Interface edits in a minibinder against general stress protein 26

The target was bacterial general stress protein 26, possibly represented by a single domain. The modelled binding site combined a largely nonpolar helical patch with neighbouring strands whose backbone was available for hydrogen bonding.

Target sequence: MPETKTHEEAVQKISKMIKKSRIVMLTTFTEEGHLHARPMAMQDIEFDGDLWFFTGKSSPKVHQIEDQPRVNVAFSDPEHQNYVSLSGRASLVIDAQKNKQFWTPAFEAWFPEGLDDPELALLKIHVDGAEYWDAPSSTVAHVVGFVQAKLTGKPGDPGDHAKVEL

Starting binder, 70 residues: DDELFDEYDRIAREVMDEFGLPGSGRAERIEEAFRRLFLELREKNGGKSREEILAELRINMRLVLIQMMN

Co-folded model of the target and the binder:
């Protein structure tokens, strides 16, 4: 029987597992109904249920998430047997304060007008489900975490019989 | 100081090689981005050891290149 972790425990575990590299695979739906994935550089902020990435507004992935916001984010570290699968919804965010918080001058190579670059935007992913595997020793431990949406407050809503389970 | 710059040069070349970028038309722009990243990390990482700064440098160089690919 898989163990269910509290929201806070799951958030802390996920944060530790992806913090070292911050490189994840983002999977989106194409207009043709296929799944498409690419590596993404996650912004260095304490994971609180949301993931943040810089993006150009005209990038194909932005059109894809505007058409279908359901996404998956995956992280794999075979060296330490750490794996994460996150289910969530993506949205485009225009937030000058967060842009400034995450910005490094090195990004001027890609956004030449800096914080005022008309292409500069954030992709926010609100995570509503998670599954992770954490084997910190030579013994593979299978830990399944589940993150309940905080805003519902009610398990077992008639439309929610298939709650996000891991 | 001078030893840190030598290590920066080595790490920058290694990361460029990992991505197959030496000799590309983007090399100069990438090298400028790496230099800015290096200076920023040194300034903001007061109190960290040289080894810690270099480890963060390598990770952040890769993140910057991943951003470029998307």

All structures and effects on binding were computed with a model, and none was measured.

On helix 2 of the starting binder, R29 lay against target A109, and A33 against target A106 and W110. Binder R36 and E40 both rested on target P105, forming a salt bridge to E108 and a hydrogen bond to T104, respectively. On helix 3, V64 and M68 met target W110, while L63, I66, Q67 and the terminal N70 reached the target's strands. Each trial was compared with the reference, the best design up to that point. All edits refer to binder residues.

1. I59W/R62M was predicted to bind more weakly than the starting design, which remained the reference. Both positions lay on helix 3 at the rim of the interface, where I59 grazed target K20 and S21 and R62 grazed target I23. The variant could not be placed reliably on the target, and such faint contacts did not explain why.

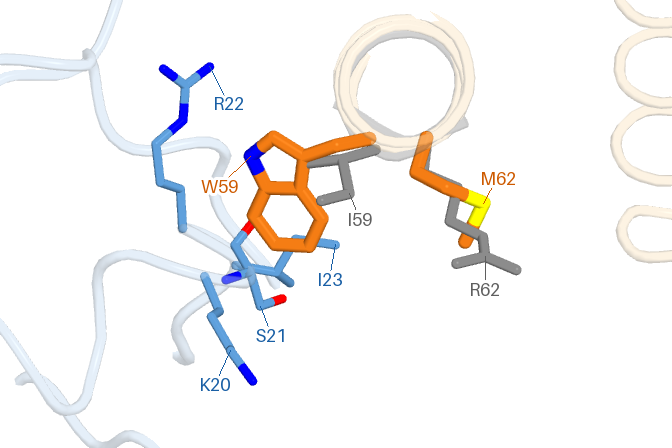
I59W/R62M overlaid on the reference pose near target K20, S21, R22 and I23, with old side chains in gray, new ones in orange and target residues in blue. These views use one predicted model apiece and draw its polar contacts as dashes; the text counts only contacts that most of the models share.

2. R36M/N70F was predicted to diminish binding and was discarded. Methionine could not reproduce the salt bridge from R36 to target E108, and phenylalanine lacked the amide with which N70 hydrogen-bonded to the backbone of target P39. Either loss may have mattered, although the variant's own contacts were uncertain.

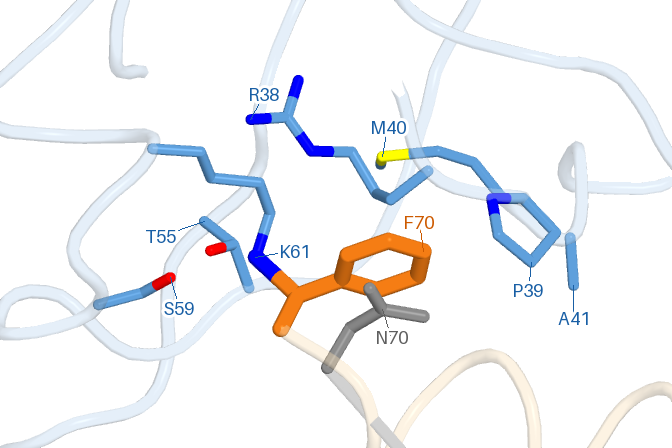
N70F beside target R38, P39, M40 and K61.

3. With L37M/V64I/L65F/Q67L, the modelled interface deteriorated sharply, so the reference stood. No dependable binding mode emerged. Binder L37 and L65 had been marginal contacts, while V64 had leaned on target F107 and W110. Q67L removed a side-chain hydrogen bond to the backbone of target F54, a plausible cost that could not be separated from the other edits.

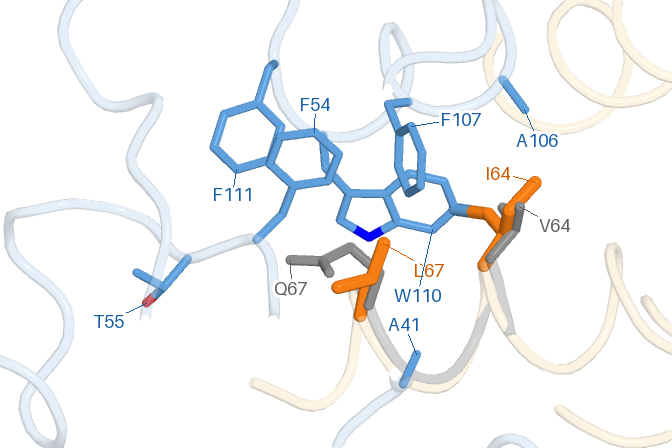
Q67L and V64I with target A41, F54, F107 and W110.

4. R62L/L63I/V64R/I66V was expected to be a much weaker binder and was set aside. Its position on the target was unresolved. V64R put a long, charged side chain where valine had met the rings of target F107 and W110, probably a poor match. L63I and I66V may also have disturbed the fit around target A41, which both original residues touched.

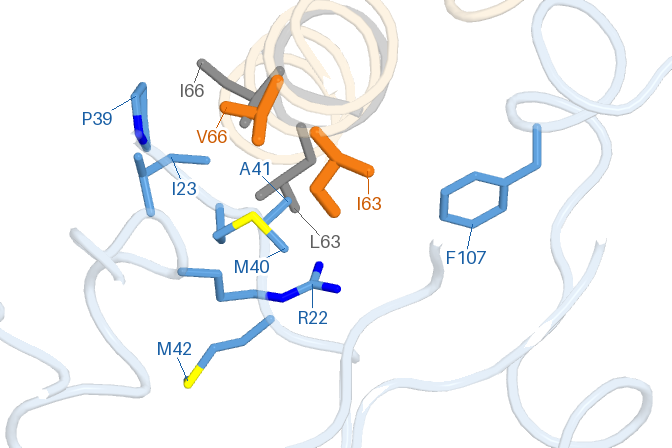
I66V and L63I near target R22, I23, P39, M40 and A41.

5. A33W alone was predicted to bind far worse and was not kept. The alanine's methyl group had fitted against target A106 and W110. No reliable complex was obtained with tryptophan, suggesting that helix 2 approached the target too closely here to accommodate an indole ring.

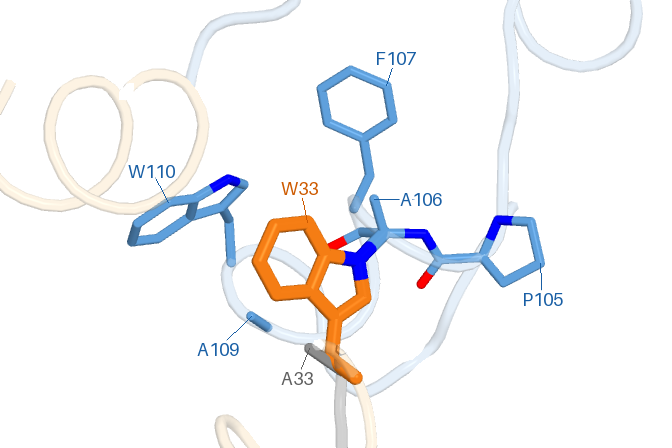
A33W facing target A106, A109 and W110.

6. R36E/E40Q/I59P/L65F was predicted to diminish binding greatly, leaving the reference unchanged. R36E turned the salt-bridge partner of target E108 into a like charge, and E40Q altered the group bonded to target T104. Proline at position 59 could also have distorted helix 3. Without a trustworthy structure, both repulsion and distortion remained conjectures.

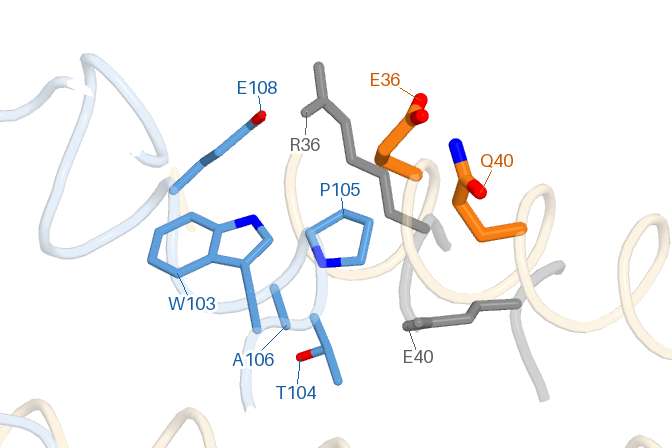
E40Q and R36E beside target T104, P105 and E108.

7. L37I/N60Q/L63F/N70I was predicted to bind much more weakly and was dropped. Binder L37 and N60 had only brushed the target, whereas L63 had rested on target R22 and A41 and N70 had bonded to the backbone of target P39. A bulky ring at 63 or the missing amide at 70 might have been responsible, but the new contacts could not be assigned.

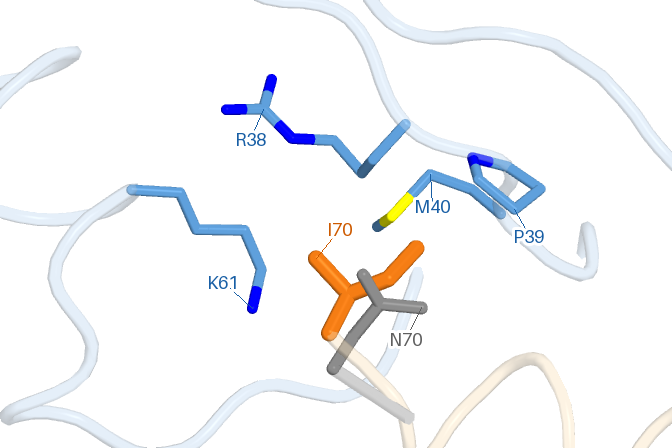
N70I with target R38, P39, M40 and K61.

8. After I59N/L65E/M68V/N70A, the modelled interface deteriorated markedly, and the edits were discarded. The model found no convincing placement. Binder M68 had covered target W110, with L65 at its edge, so shortening one and charging the other probably made a poorer surface for that ring. Alanine also lacked the side-chain hydrogen bond of N70.

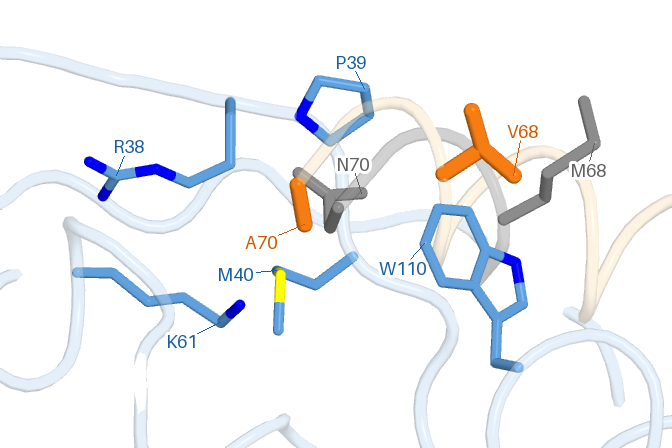
N70A and M68V near target P39, M40, K61 and W110.

9. A33V/R36I/E40K/I59T was expected to be a far weaker binder and was not retained. The helix 2 edits enlarged the residue facing target A106, removed the charge paired with target E108 and reversed the charge beside target T104. Any of these could have unseated the helix, and the variant's orientation was left undetermined.

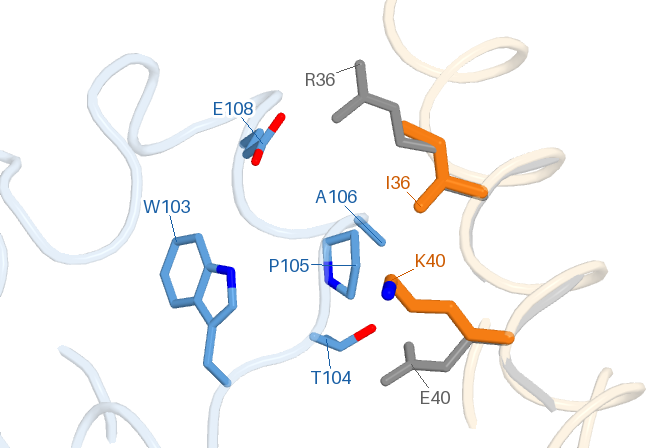
E40K and R36I overlaid on the reference pose beside target T104, P105 and E108.

10. A33K/R36M/E40D/I59E was predicted to bind much worse, so the starting design stayed the reference. Crowding by lysine near target A106 and W110, together with loss of the salt bridge to E108, would be consistent with trials 2, 5 and 9. No well-defined complex was available to confirm this reading.

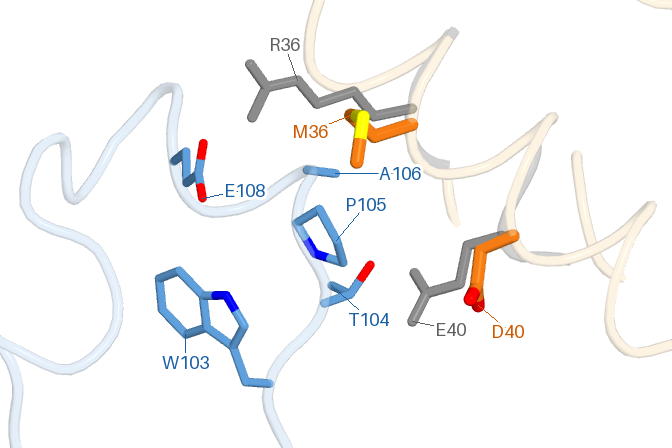
E40D and R36M superimposed on the reference pose near target T104, P105 and E108.

11. A12L/P22S/L37M/E51D was predicted to bind more tightly and became the reference. Where L37 had only skimmed target T104 and A106, the longer, flexible methionine settled against both. Binder I30, A33 and F34 gained contacts with target W110, A109 and A106, respectively, although E40 lost its hydrogen bond to target T104. Closer seating of helix 2 was a likely explanation. The other edited positions, in helix 1, a loop and helix 3, made no lasting target contact but may have contributed through the fold.

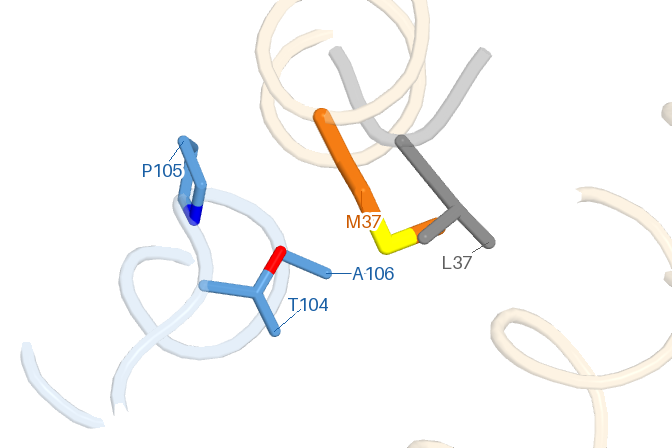
L37M beside target T104, P105 and A106.

12. R26K/R50D/I59E/V64I was predicted to boost binding, and all four edits were carried forward. Isoleucine at 64 kept the contacts of valine with target A106, F107 and W110, and its extra carbon may have filled this nonpolar space better. Binder K26 gave up the arginine's faint contact with target W110, D50 and E59 did not engage the target, and Q67 ceased to lean on target F107. The contacts did not clearly account for the gain. V64I, like L37M, had also appeared in trial 3, showing how a combined result can conceal tolerable edits.

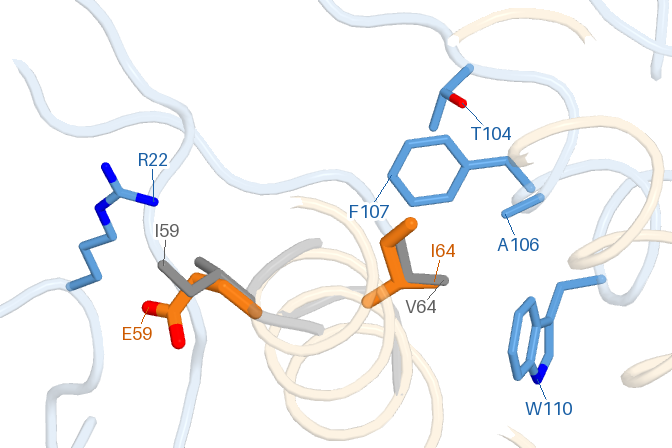
V64I and I59E with target R22, A106, F107 and W110.

13. L65Q/I66V was predicted to bind far more weakly and was not adopted. In the reference, L65 now lay against target W110, which the polar glutamine scarcely reached. Valine at 66 still met target I23, P39, M40 and A41, but binder N70 lost its packing against P39. Thinner nonpolar coverage of either patch could have caused the decline.

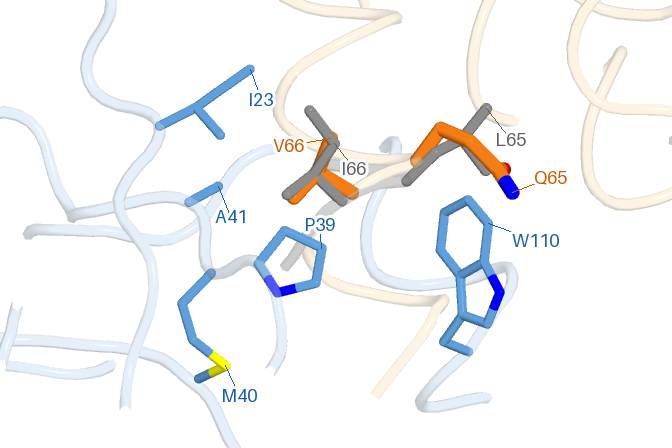
I66V and L65Q near target I23, P39, M40, A41 and W110.

14. With R29H/I30H/A33V/E40D, the modelled interface deteriorated severely, and the reference was kept. Binder R29, I30 and A33 had surrounded target A109, with I30 also on W110 and E40 on P105. The variant had no credible docked position. Its histidines may have fitted this nonpolar patch poorly, and a larger residue at 33 again accompanied a large predicted loss.

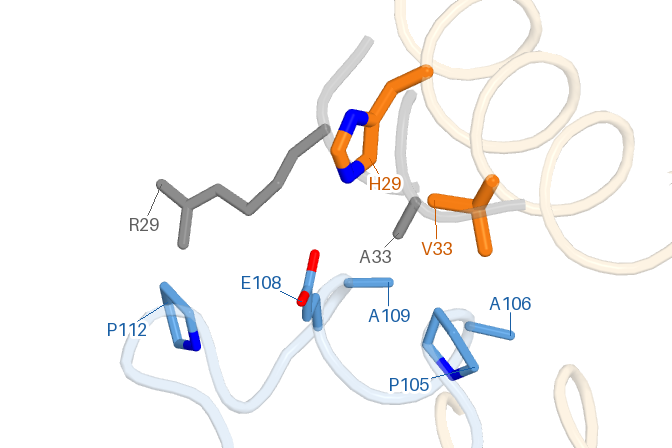
A33V and R29H facing target A106, E108, A109 and P112.

15. M37D/M68R was predicted to bind worse and was discarded. Aspartate hydrogen-bonded to target T104 and touched P105 and A106, while arginine retained target W110 and F111 but lost F107. Binder R29 shifted from target A109 to P112, and L21 and A33 gained target W110 and E108, respectively. Meanwhile, binder I64 lost target W110 and I66 lost target M40. The new contacts apparently did not repay the disturbed packing and the cost of placing charges against nonpolar surface.

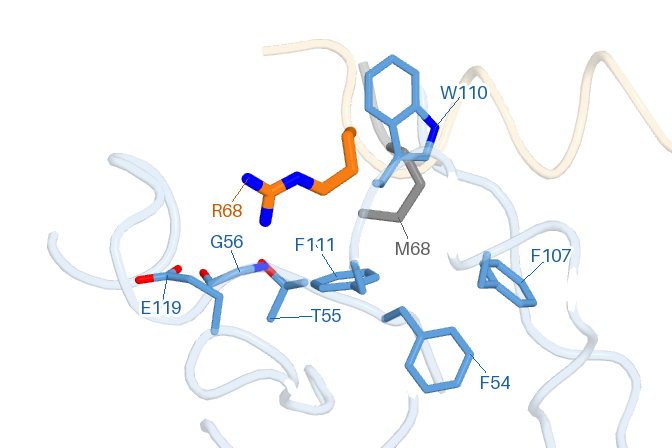
M68R with target F54, F107, W110 and F111.

16. E28P/I53L was expected to be a stronger binder and took over as the reference. Neither position, in helices 2 and 3 respectively, made steady contact with the target before or after, so the contacts offered no explanation. Proline early in helix 2 or helix-favoring leucine in helix 3 might have steadied the binder's shape.

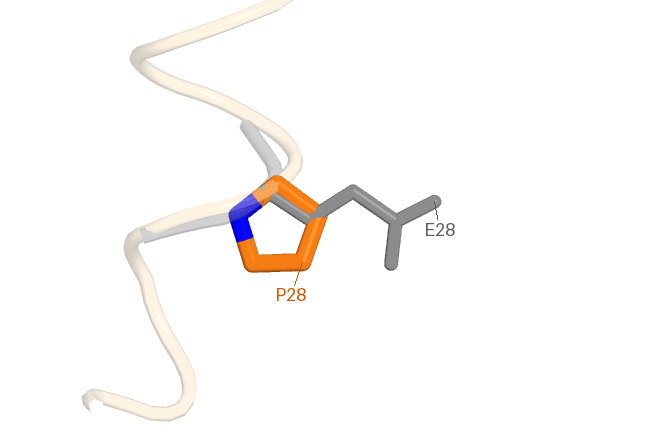
E28P on the binder, with no target residue close enough to be drawn.

17. Q67N was predicted to bind better and was carried forward. In the reference, glutamine had hydrogen-bonded to target Q43 and the backbone of F54, and had rested against F54. Asparagine, one methylene shorter, kept the F54 backbone bond and exchanged the other contacts for packing and a backbone hydrogen bond at target A41. Binder I64 lost contact with target A106, and I66 with target A41. This isolated edit suggested that the shorter amide was better placed to bridge the two strands.

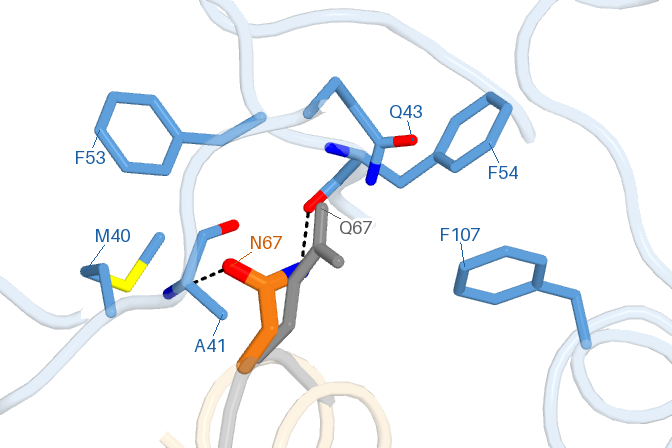
Q67N among target A41, Q43, F53 and F54.

18. R29Y/I66H was predicted to diminish binding substantially and was not kept. Binder R29 had both touched target A109 and hydrogen-bonded to its backbone, while I66 had nestled among target I23, P39 and M40. The variant could not be positioned with confidence. Tyrosine may have missed the arginine's bond, and the polar imidazole probably suited the nonpolar patch poorly.

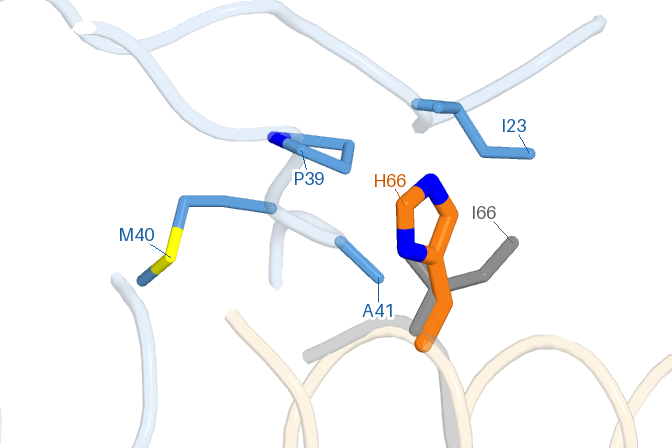
I66H overlaid on the reference pose near target I23, P39, M40 and A41.

The best design overall was that of trial 17, which was predicted to bind far more tightly than the start and had a confidently modelled interface. It carried A12L/P22S/R26K/E28P/L37M/R50D/E51D/I53L/I59E/V64I/Q67N.

Final sequence: DDELFDEYDRILREVMDEFGLSGSGKAPRIEEAFRRMFLELREKNGGKSDDELLAELRENMRLILINMMN

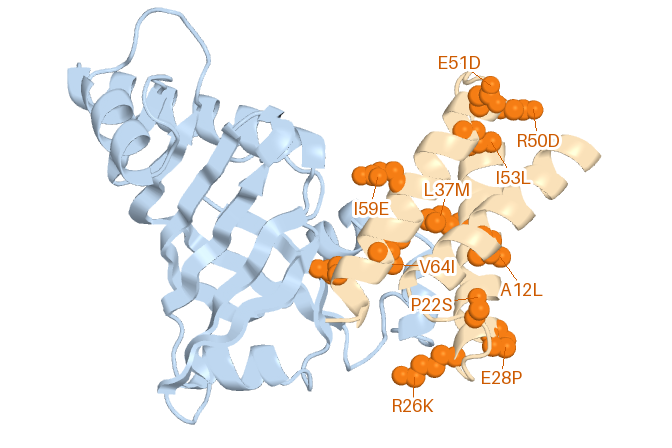
The whole final complex, with the target in pale blue, the binder in pale orange and side chains that differ from the start as orange spheres.

The predictions favored a binder that covered the target's helical patch with nonpolar side chains and offered amides to its strand backbone. On helix 2, this meant a small A33 against target A106 and A109, flanked by hydrophobic I30, F34 and M37. At the edges, binder R29 bonded to the backbone of target A109 and R36 paired with target E108, whereas the bond from E40 to target T104 appeared dispensable. On helix 3, nonpolar I64, L65 and M68 together covered target F107, W110 and F111, and aliphatic L63 and I66 covered the surface around target I23. Binder N67 bonded to the backbone of target A41 and F54, and N70 to that of P39.

The predictions disfavored enlarging position 33, removing the positive charge at 36 or the amides at 67 and 70, replacing I66, and putting polar or charged residues against the target's aromatic rings. Only the preferences for alanine over tryptophan at 33 and asparagine over glutamine at 67 rested on single edits; the rest were inferred from combinations.